Client: One asparagine stands out on this target, a YhcH/YjgK/YiaL family protein from Bacilli. It sits on a helix, and much of the nanobody gathers around it. These are the two chains, each numbered simply by counting along the sequence shown.
Target: MIIDAIANLSHYTKLFPTIPEALETMNSIEHQELGKKYFFKGGYFFFQEGATKPIEEAQFEAHRKYADLQIVLKGEEYIAWNKLTDLTEVLPYDSEKDVQKFVGQNTHKMKISEGMAYICFPWDGHQAVFHVDQPLHFMKAVIKLELNTK
Starting nanobody: QVQLVETGGGLVQAGGSLRLSCVASGGTSGIFQMGWFRQAPGKERDFVAGILVFASTTYYQDSVKGRFTISRDNAKNTVYLQMNSLKPEDTAVYYCKANAATSGGGIIVYGVWGRGTLVTVSS

Modelled complex:
């Protein structure tokens, strides 16, 4: 899992060469609807907005088809990471939604604020959109980067 | 109400340089992304270069990489396009674009265009 300032995204373009295409496509959109998917060569993105949930209501998840690049545009959220093999599956992998859900320990958590990004690989169990003390508000871009099939 | 004004266009010989400026005014606090687009006569508007405003992350169309540089002046709500090694194929009207979001429930992301500035590169 990568957690960094958005300013450092250019350091990851060798790992994810389609990041510039995603940002270019995002730049060209006239109007953006919440939750609508916008396709580019190499994946898709959508925007999310809302209030965080209590940590006990958030589940861990992982993806297999896409790496998950998230950019916090406004506000903040908490995320947690765990090694996928240390989590207990609660919903099997759904190939249509590209998601598998888990429960487990959330010992490794961090607040992600405006100007930060994170990247989840398929082996990253991640729990997001939660708060520790009181509800937080966020707006983020969720960019699904198609993984090479090899 | 974000408003964008481009300046710095003009006539230049091939191999020359120009610097475009885009000044944002009005409700600029929601701007998270800015970019330059260009439209040659009889063609569609094409992406040139972009920047994530608060992070200074830049990205470019392949045809301009190494020749063009987008940058931002954090203090002045101004984005620049430094264009070097200009070619006749770079002749176009150059438009600035900003993407902005509002805070709170029902966040809306919207784009705003400038009026454009003409760049002519002679052989």
């Amino acid at each position: 899992m990568i957690i960094d300032a958005i300013a450092n995204l250019s350091h990851y373009t060798k790992l994810f060469p389609t990041i510039p295409e995603a940002l270019e496509t995002m730049n060209s959109i006239e109007h953006q609807e919440l939750g609508k998917k916008y396709f580019f060569k190499g994946g898709y993105f959508f925007f999310q907005e809302g209030a965080t949930k209590p940590i006990e209501e958030a589940q861990f998840e992982a993806h297999r088809k896409y790496a998950d690049l998230q950019i916090v545009l406004k506000g903040e959220e908490y995320i947690a990471w765990n090694k996928l093999t240390d989590l207990t599956e609660v919903l099997p992998y759904d190939s249509e939604k590209d998601v598998q859900k888990f429960v487990g320990q959330n010992t490794h958590k961090m607040k992600i604020s405006e100007g930060m990004a994170y990247i989840c690989f398929p082996w990253d169990g991640h729990q997001a959109v939660f708060h520790v003390d009181q509800p937080l508000h966020f707006m983020k871009a969720v960019i699904k980067l198609e993984l090479n099939t090899k | 109400q974000v408003q964008l004004v481009e300046t710095g266009g003009g006539l230049v010989q091939a191999g020359g340089s120009l610097r475009l400026s885009c000044v944002a005014s009005g409700g600029t606090s929601g701007i998270f992304q800015m970019g330059w687009f260009r439209q040659a006569p009889g063609k569609e508007r094409d992406f040139v270069a972009g920047i994530l405003v608060f992070a200074s992350t830049t990205y470019y169309q392949d045809s301009v990489k190494g020749r063009f540089t987008i940058s931002r002046d954090n203090a002045k709500n101004t984005v620049y396009l430094q264009m070097n090694s200009l070619k006749p194929e770079d002749t176009a009207v150059y438009y600035c674009k900003a993407n902005a979001a509002t805070s709170g429930g029902g966040i809306i992301v919207y784009g705003v265009w400038g009026r454009g500035t003409l760049v002519t590169v002679s052989s």
That asparagine is Asn27 of the target. What meets it in the starting design?

Consultant: Binder residues Gln33, Phe37, Phe47, Tyr59 and Lys97 all do. Around it lie greasy target side chains: Ile6, Leu23 and Met26 on helices, Phe47, Leu73 and Met139 on strands. The nanobody's third loop also pairs backbone to backbone with the target's Glu30 and Gln32. All of this, structures and outcomes alike, comes from a structure prediction model, not from measurement, and real binding may differ.

Client: Begin with the second loop. Phe54 of the binder packs against the target's Ile6, Leu73 and Gly115. The edit is phenylalanine 54 to methionine. How does that mutant do?

Consultant: The modelled interface improves, so Met54 enters the working design. Methionine rests on the same three target residues. It is also large and greasy, which probably lets it keep the site, but the contacts don't show why it should be superior.

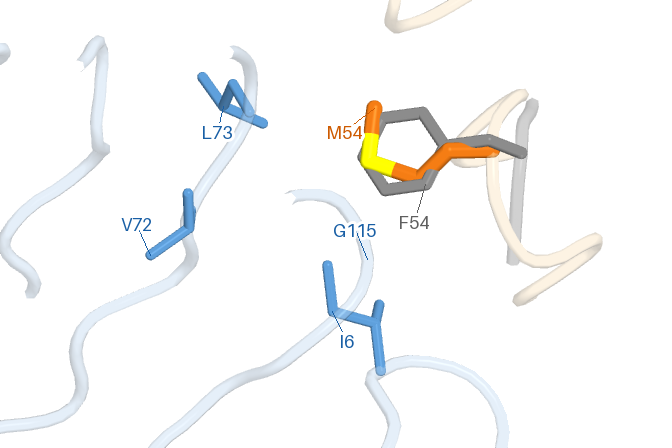
Close-up of phenylalanine 54 to methionine, old side chain gray, new one orange, and target residues Ile6, Val72, Leu73 and Gly115 blue. Here and below, any dashes link polar atoms that lie close in one sampled model; the description keeps to bonds found in a majority of the models.

Client: The next mutant has two edits: methionine 54 to tyrosine, and lysine 97 to isoleucine in the third loop. Met54 still covers Ile6, Leu73 and Gly115, while the Lys97 side chain hydrogen-bonds to the target's backbone at Asn27 and Ile29.

Consultant: By the score it is far inferior, and the working design stays put. The model finds no placement it trusts, so there are no new contacts to read. Isoleucine cannot make lysine's hydrogen bonds, which may contribute, but the two edits can't be told apart here.

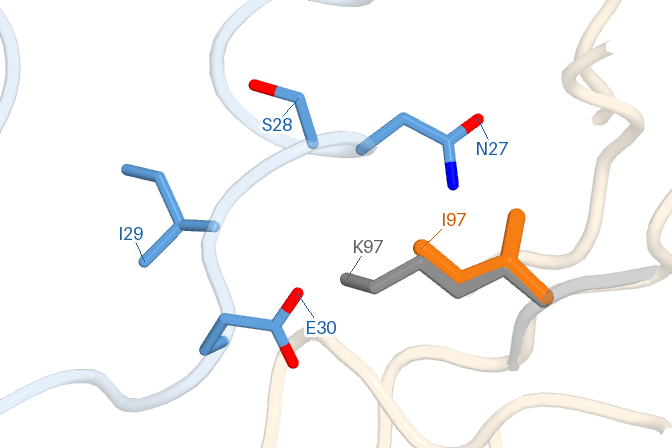
Close-up of lysine 97 to isoleucine, laid onto the earlier design's pose, with target residues Asn27, Ser28, Ile29 and Glu30.

Client: Now the first loop. Gln33 lies against the target's Met26 and Asn27, and its side chain hydrogen-bonds to the backbone of Leu23. The edit is glutamine 33 to aspartate.

Consultant: The modelled interface deteriorates badly, and Gln33 stays. No dependable pose remains. Aspartate is shorter and negatively charged, a likely poor match for a spot beside Met26.

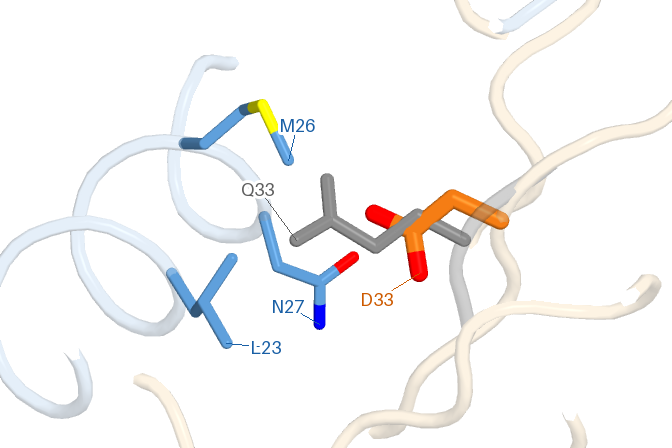
Close-up of glutamine 33 to aspartate, with target residues Leu23, Met26 and Asn27.

Client: Same position, same starting contacts, but glutamine 33 to leucine?

Consultant: This mutant is superior by the score, and Leu33 is carried forward. It gives up the hydrogen bond to Leu23 yet still packs on Met26 and Asn27. Nearby, the binder's Asn99 gains hydrogen bonds to Asn27 and to the backbone of Ile29, while a few contacts elsewhere drop out. Leucine's greasy side chain probably suits Met26 better than glutamine's polar one.

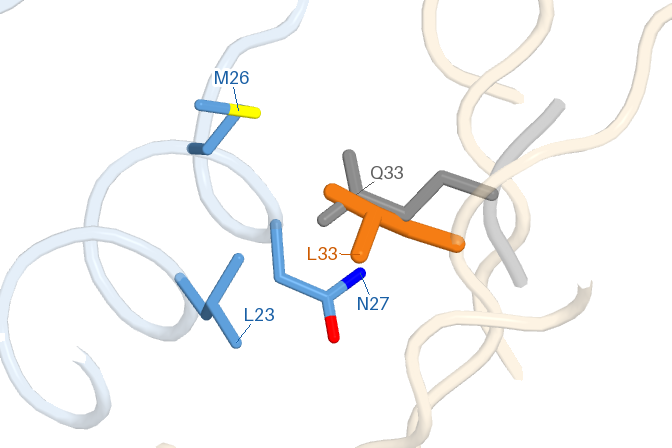
Close-up of glutamine 33 to leucine, with target residues Leu23, Met26 and Asn27.

Client: Back to the second loop, where Met54 now packs on the target's Ile6. The edit is methionine 54 to proline.

Consultant: The score drops a long way, and Met54 remains. Proline holds no steady contact with the target, although the binder's Thr57 picks up a hydrogen bond to the backbone of Ser10. Proline is short and rigid, so it probably cannot cover the greasy patch as methionine does.

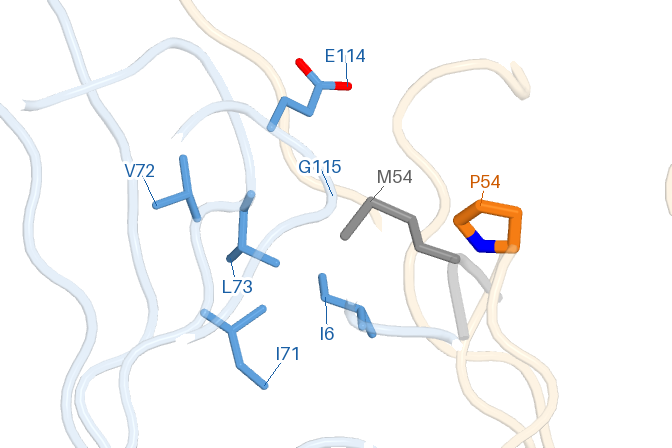
Close-up of methionine 54 to proline, with target residues Ile6, Ile71, Val72, Leu73, Glu114 and Gly115.

Client: Another pair: leucine 33 to serine, and serine 103 to threonine in the third loop. Leu33 packs on Met26 and Asn27; Ser103 only grazes the target's Glu49, Lys74 and Met139.

Consultant: That mutant is inferior by a wide margin, and neither edit is kept. The model is unsure where the binder sits. Serine is small and polar, so losing leucine's packing is a plausible cause, but the threonine edit came along and its share is unknown.

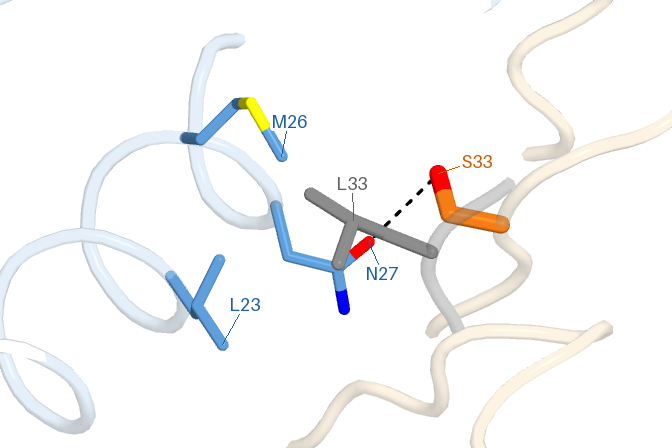
Close-up of leucine 33 to serine, with target residues Leu23, Met26 and Asn27.

Client: And two neighbors together: phenylalanine 32 to arginine, with leucine 33 to isoleucine? Phe32 packs on the target's Phe47 and Leu73, and Leu33 on Met26 and Asn27.

Consultant: The modelled interface deteriorates sharply, so both residues stay as they were. Again no reliable arrangement emerges. Arginine brings charge to a place where phenylalanine met greasy side chains, a likely problem, though the isoleucine is not tested separately.

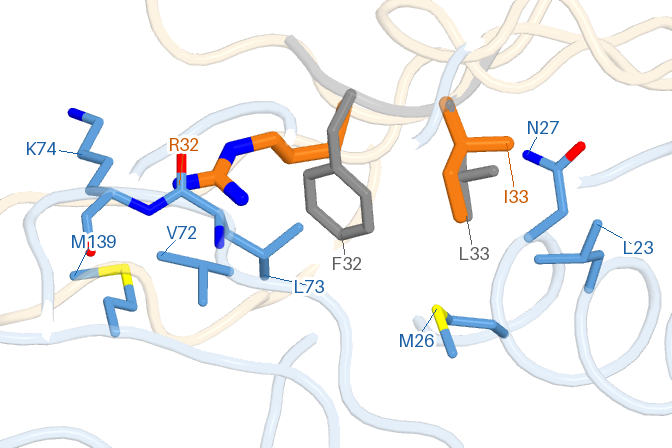
Close-up of phenylalanine 32 to arginine and leucine 33 to isoleucine, laid onto the earlier design's pose, with target residues Leu23, Met26, Asn27, Val72, Leu73, Lys74 and Met139.

Client: In the third loop, Asn99 packs on Asn27, hydrogen-bonds to it, and hydrogen-bonds to the backbone of Ile29. Tyr110 makes only slight contact with the target's Glu30 and His31. The edits are asparagine 99 to aspartate and tyrosine 110 to valine.

Consultant: This one is far inferior by the score, and the working design is unchanged. The predicted pose can't be relied on. Aspartate swaps a neutral amide for a negative charge, which may upset the hydrogen bonding around Asn27, but the valine could matter too.

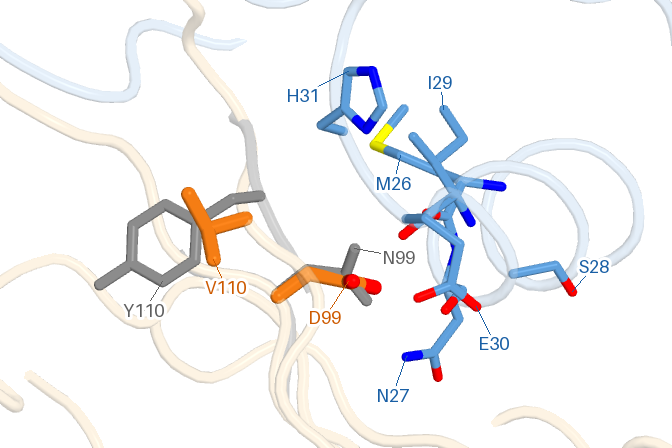
Close-up of asparagine 99 to aspartate and tyrosine 110 to valine, laid onto the earlier design's pose, with target residues Met26, Asn27, Ser28, Ile29, Glu30 and His31.

Client: Further along that loop, Ile108 packs on the target's Phe47 and Met139. What of isoleucine 108 to valine?

Consultant: The score barely moves, and Ile108 is retained. Valine keeps Met139 and touches Gln32 and Glu49 instead of Phe47. The two side chains are both branched and greasy, differing little in size, which probably explains the near tie.

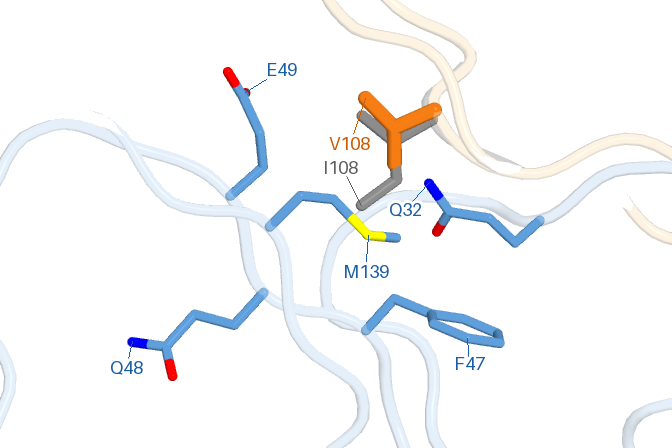
Close-up of isoleucine 108 to valine, with target residues Gln32, Phe47, Gln48, Glu49 and Met139.

Client: Next, glycine 106 to arginine together with tyrosine 110 to glutamine. Gly106 just brushes the target's Gln32, and Tyr110 has its slight contact with Glu30 and His31.

Consultant: The modelled interface improves, and both edits join the working design. Arg106 forms a salt bridge with the target's Glu33 and pairs through its backbone with Leu34. Gln110 touches what tyrosine touched, just as lightly. Opposite charges meeting at Glu33 is the likeliest reason, though the pair is only tested together.

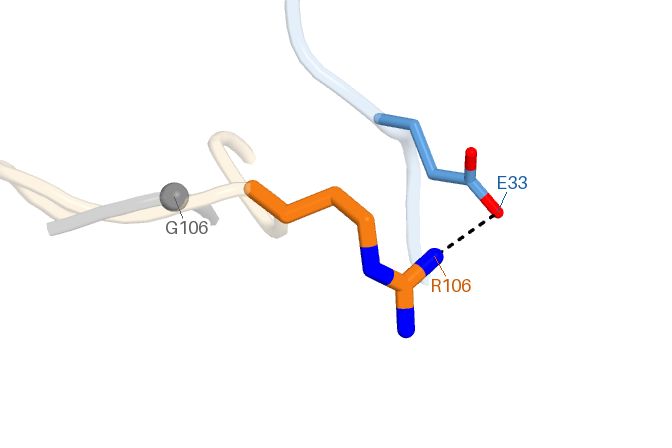
Close-up of glycine 106 to arginine, with target residue Glu33.

Client: Then lysine 97 to tyrosine with valine 109 to histidine. Lys97 hydrogen-bonds to the backbone of Asn27, Ser28 and Ile29. Val109 packs on the target's Gln32 and Phe47, and its backbone pairs with Gln32.

Consultant: By the score the mutant falls far behind, and both original residues stay. No trustworthy pose survives. Tyrosine lacks lysine's positive charge and histidine is more polar than valine; either change could be at fault.

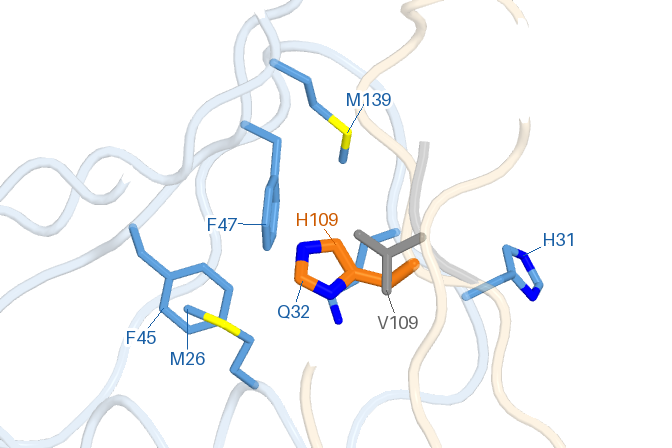
Close-up of valine 109 to histidine, laid onto the earlier design's pose, with target residues Met26, His31, Gln32, Phe45, Phe47 and Met139.

Client: A small one in the first loop: glycine 30 to serine. Gly30 lies at the edge, just reaching the target's Lys74.

Consultant: It comes out level, and Gly30 stays. Serine has no lasting contact with the target, while Met54 now packs on Leu73. A small residue replacing another at the rim probably has little to change.

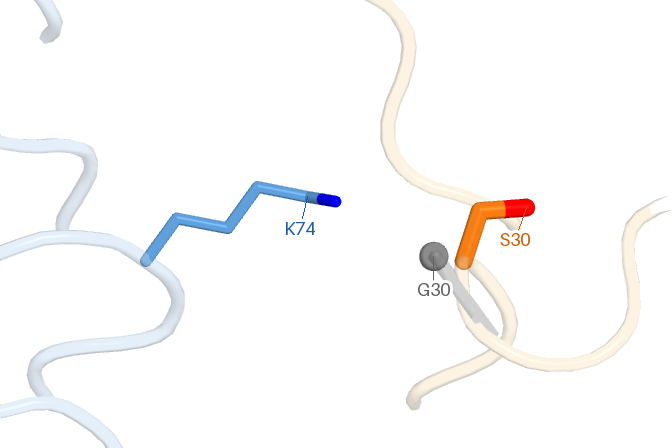
Close-up of glycine 30 to serine, with target residue Lys74.

Client: Leu52, in the second loop, packs on the target's Ile6. The edit is leucine 52 to glycine.

Consultant: The modelled interface deteriorates heavily, and Leu52 is kept. The model no longer settles on a convincing pose. Glycine has no side chain to cover Ile6, so a hole in the greasy contact is the probable cause.

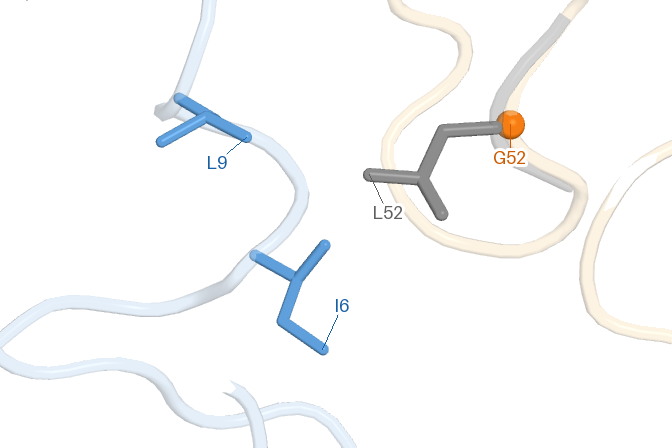
Close-up of leucine 52 to glycine, laid onto the earlier design's pose, with target residues Ile6 and Leu9.

Client: Two more loop edits: threonine 57 to leucine and serine 103 to proline. Thr57 lightly touches the target's Leu9, Ser10 and Leu23; Ser103 hydrogen-bonds to Glu49.

Consultant: This mutant is superior, and both edits are carried forward. Leu57 packs on Leu9, Ser10, Thr13 and Leu23, and Pro103 packs on Met139. A few contacts elsewhere are lost, including one of Lys97's hydrogen bonds, to Ser28. More greasy surface is buried, which likely helps, but the two edits can't be credited separately.

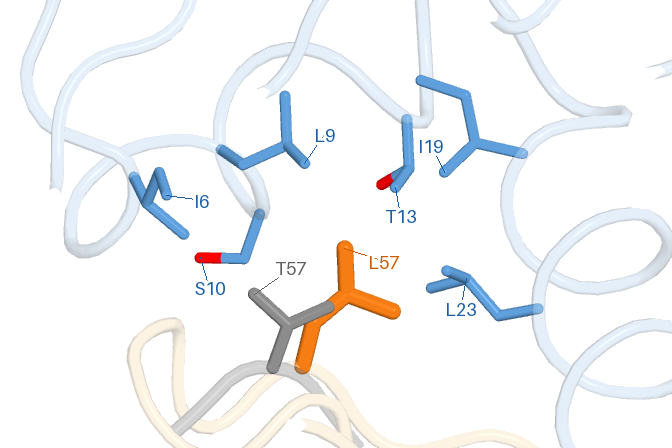
Close-up of threonine 57 to leucine, with target residues Ile6, Leu9, Ser10, Thr13, Ile19 and Leu23.

Client: Lastly, lysine 97 to phenylalanine, alone this time. Lys97 holds the backbone of Asn27 and Ile29.

Consultant: The score falls steeply, and Lys97 stays. The pose is not one the model stands behind. Phenylalanine can neither carry lysine's charge nor replace its side-chain hydrogen bonds, and that is the likely reason.

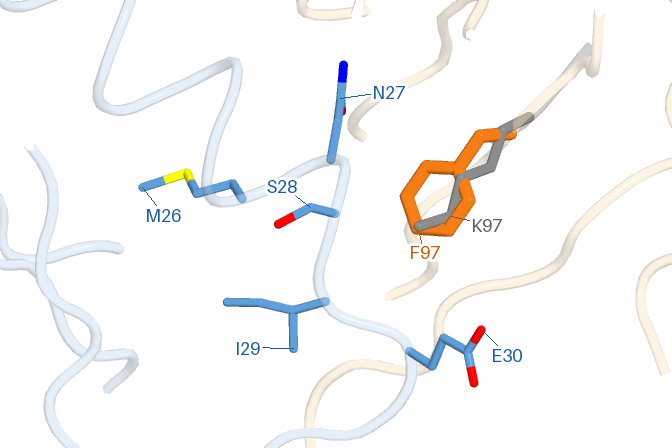
Close-up of lysine 97 to phenylalanine, with target residues Met26, Asn27, Ser28, Ile29 and Glu30.

Client: So which design is best overall?

Consultant: The one carrying Leu33, Met54, Leu57, Pro103, Arg106 and Gln110. It is far superior to the start by the score, with a confidently predicted interface.
Final nanobody: QVQLVETGGGLVQAGGSLRLSCVASGGTSGIFLMGWFRQAPGKERDFVAGILVMASLTYYQDSVKGRFTISRDNAKNTVYLQMNSLKPEDTAVYYCKANAATPGGRIIVQGVWGRGTLVTVSS

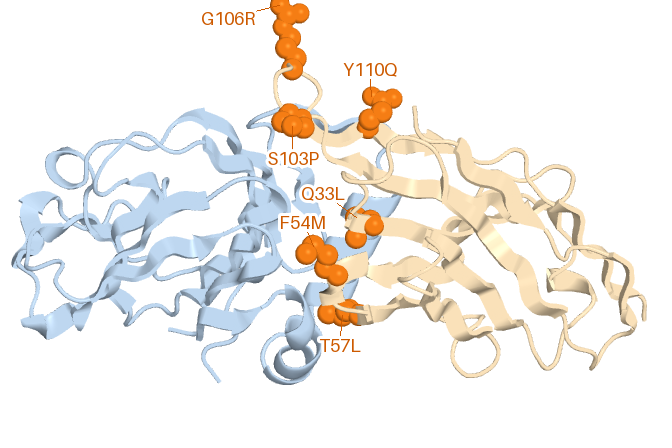
The whole final complex, target pale blue and binder pale orange, with the side chains that differ from the start as orange spheres.

Client: What, then, does this target want from a binder?

Consultant: The predictions favor greasy side chains over its helices. Leucine at 52 and 33 and methionine at 54 serve Ile6, Leu23, Met26 and Gly115. Leucine at 57 extends that cover to Leu9 and Thr13, though its benefit is tied to proline 103. Glycine at 52, proline at 54 and aspartate at 33 are each predicted to do great harm on their own.

Client: And around Asn27 and the strands?

Consultant: Keep lysine at 97, whose side chain holds the backbone of Asn27 and Ile29. Phenylalanine fails there alone, and isoleucine and tyrosine fail in company. Asn99 also bonds with Asn27 and is best left alone, though aspartate there is only tested alongside another edit. Keep Phe32 and Val109 greasy, with the same caution. Position 108 accepts isoleucine or valine about equally. Arginine at 106 looks useful near Glu33, but the salt bridge is absent from the final design's contacts, where its backbone pairing with Leu34 remains, so its charge deserves only modest confidence.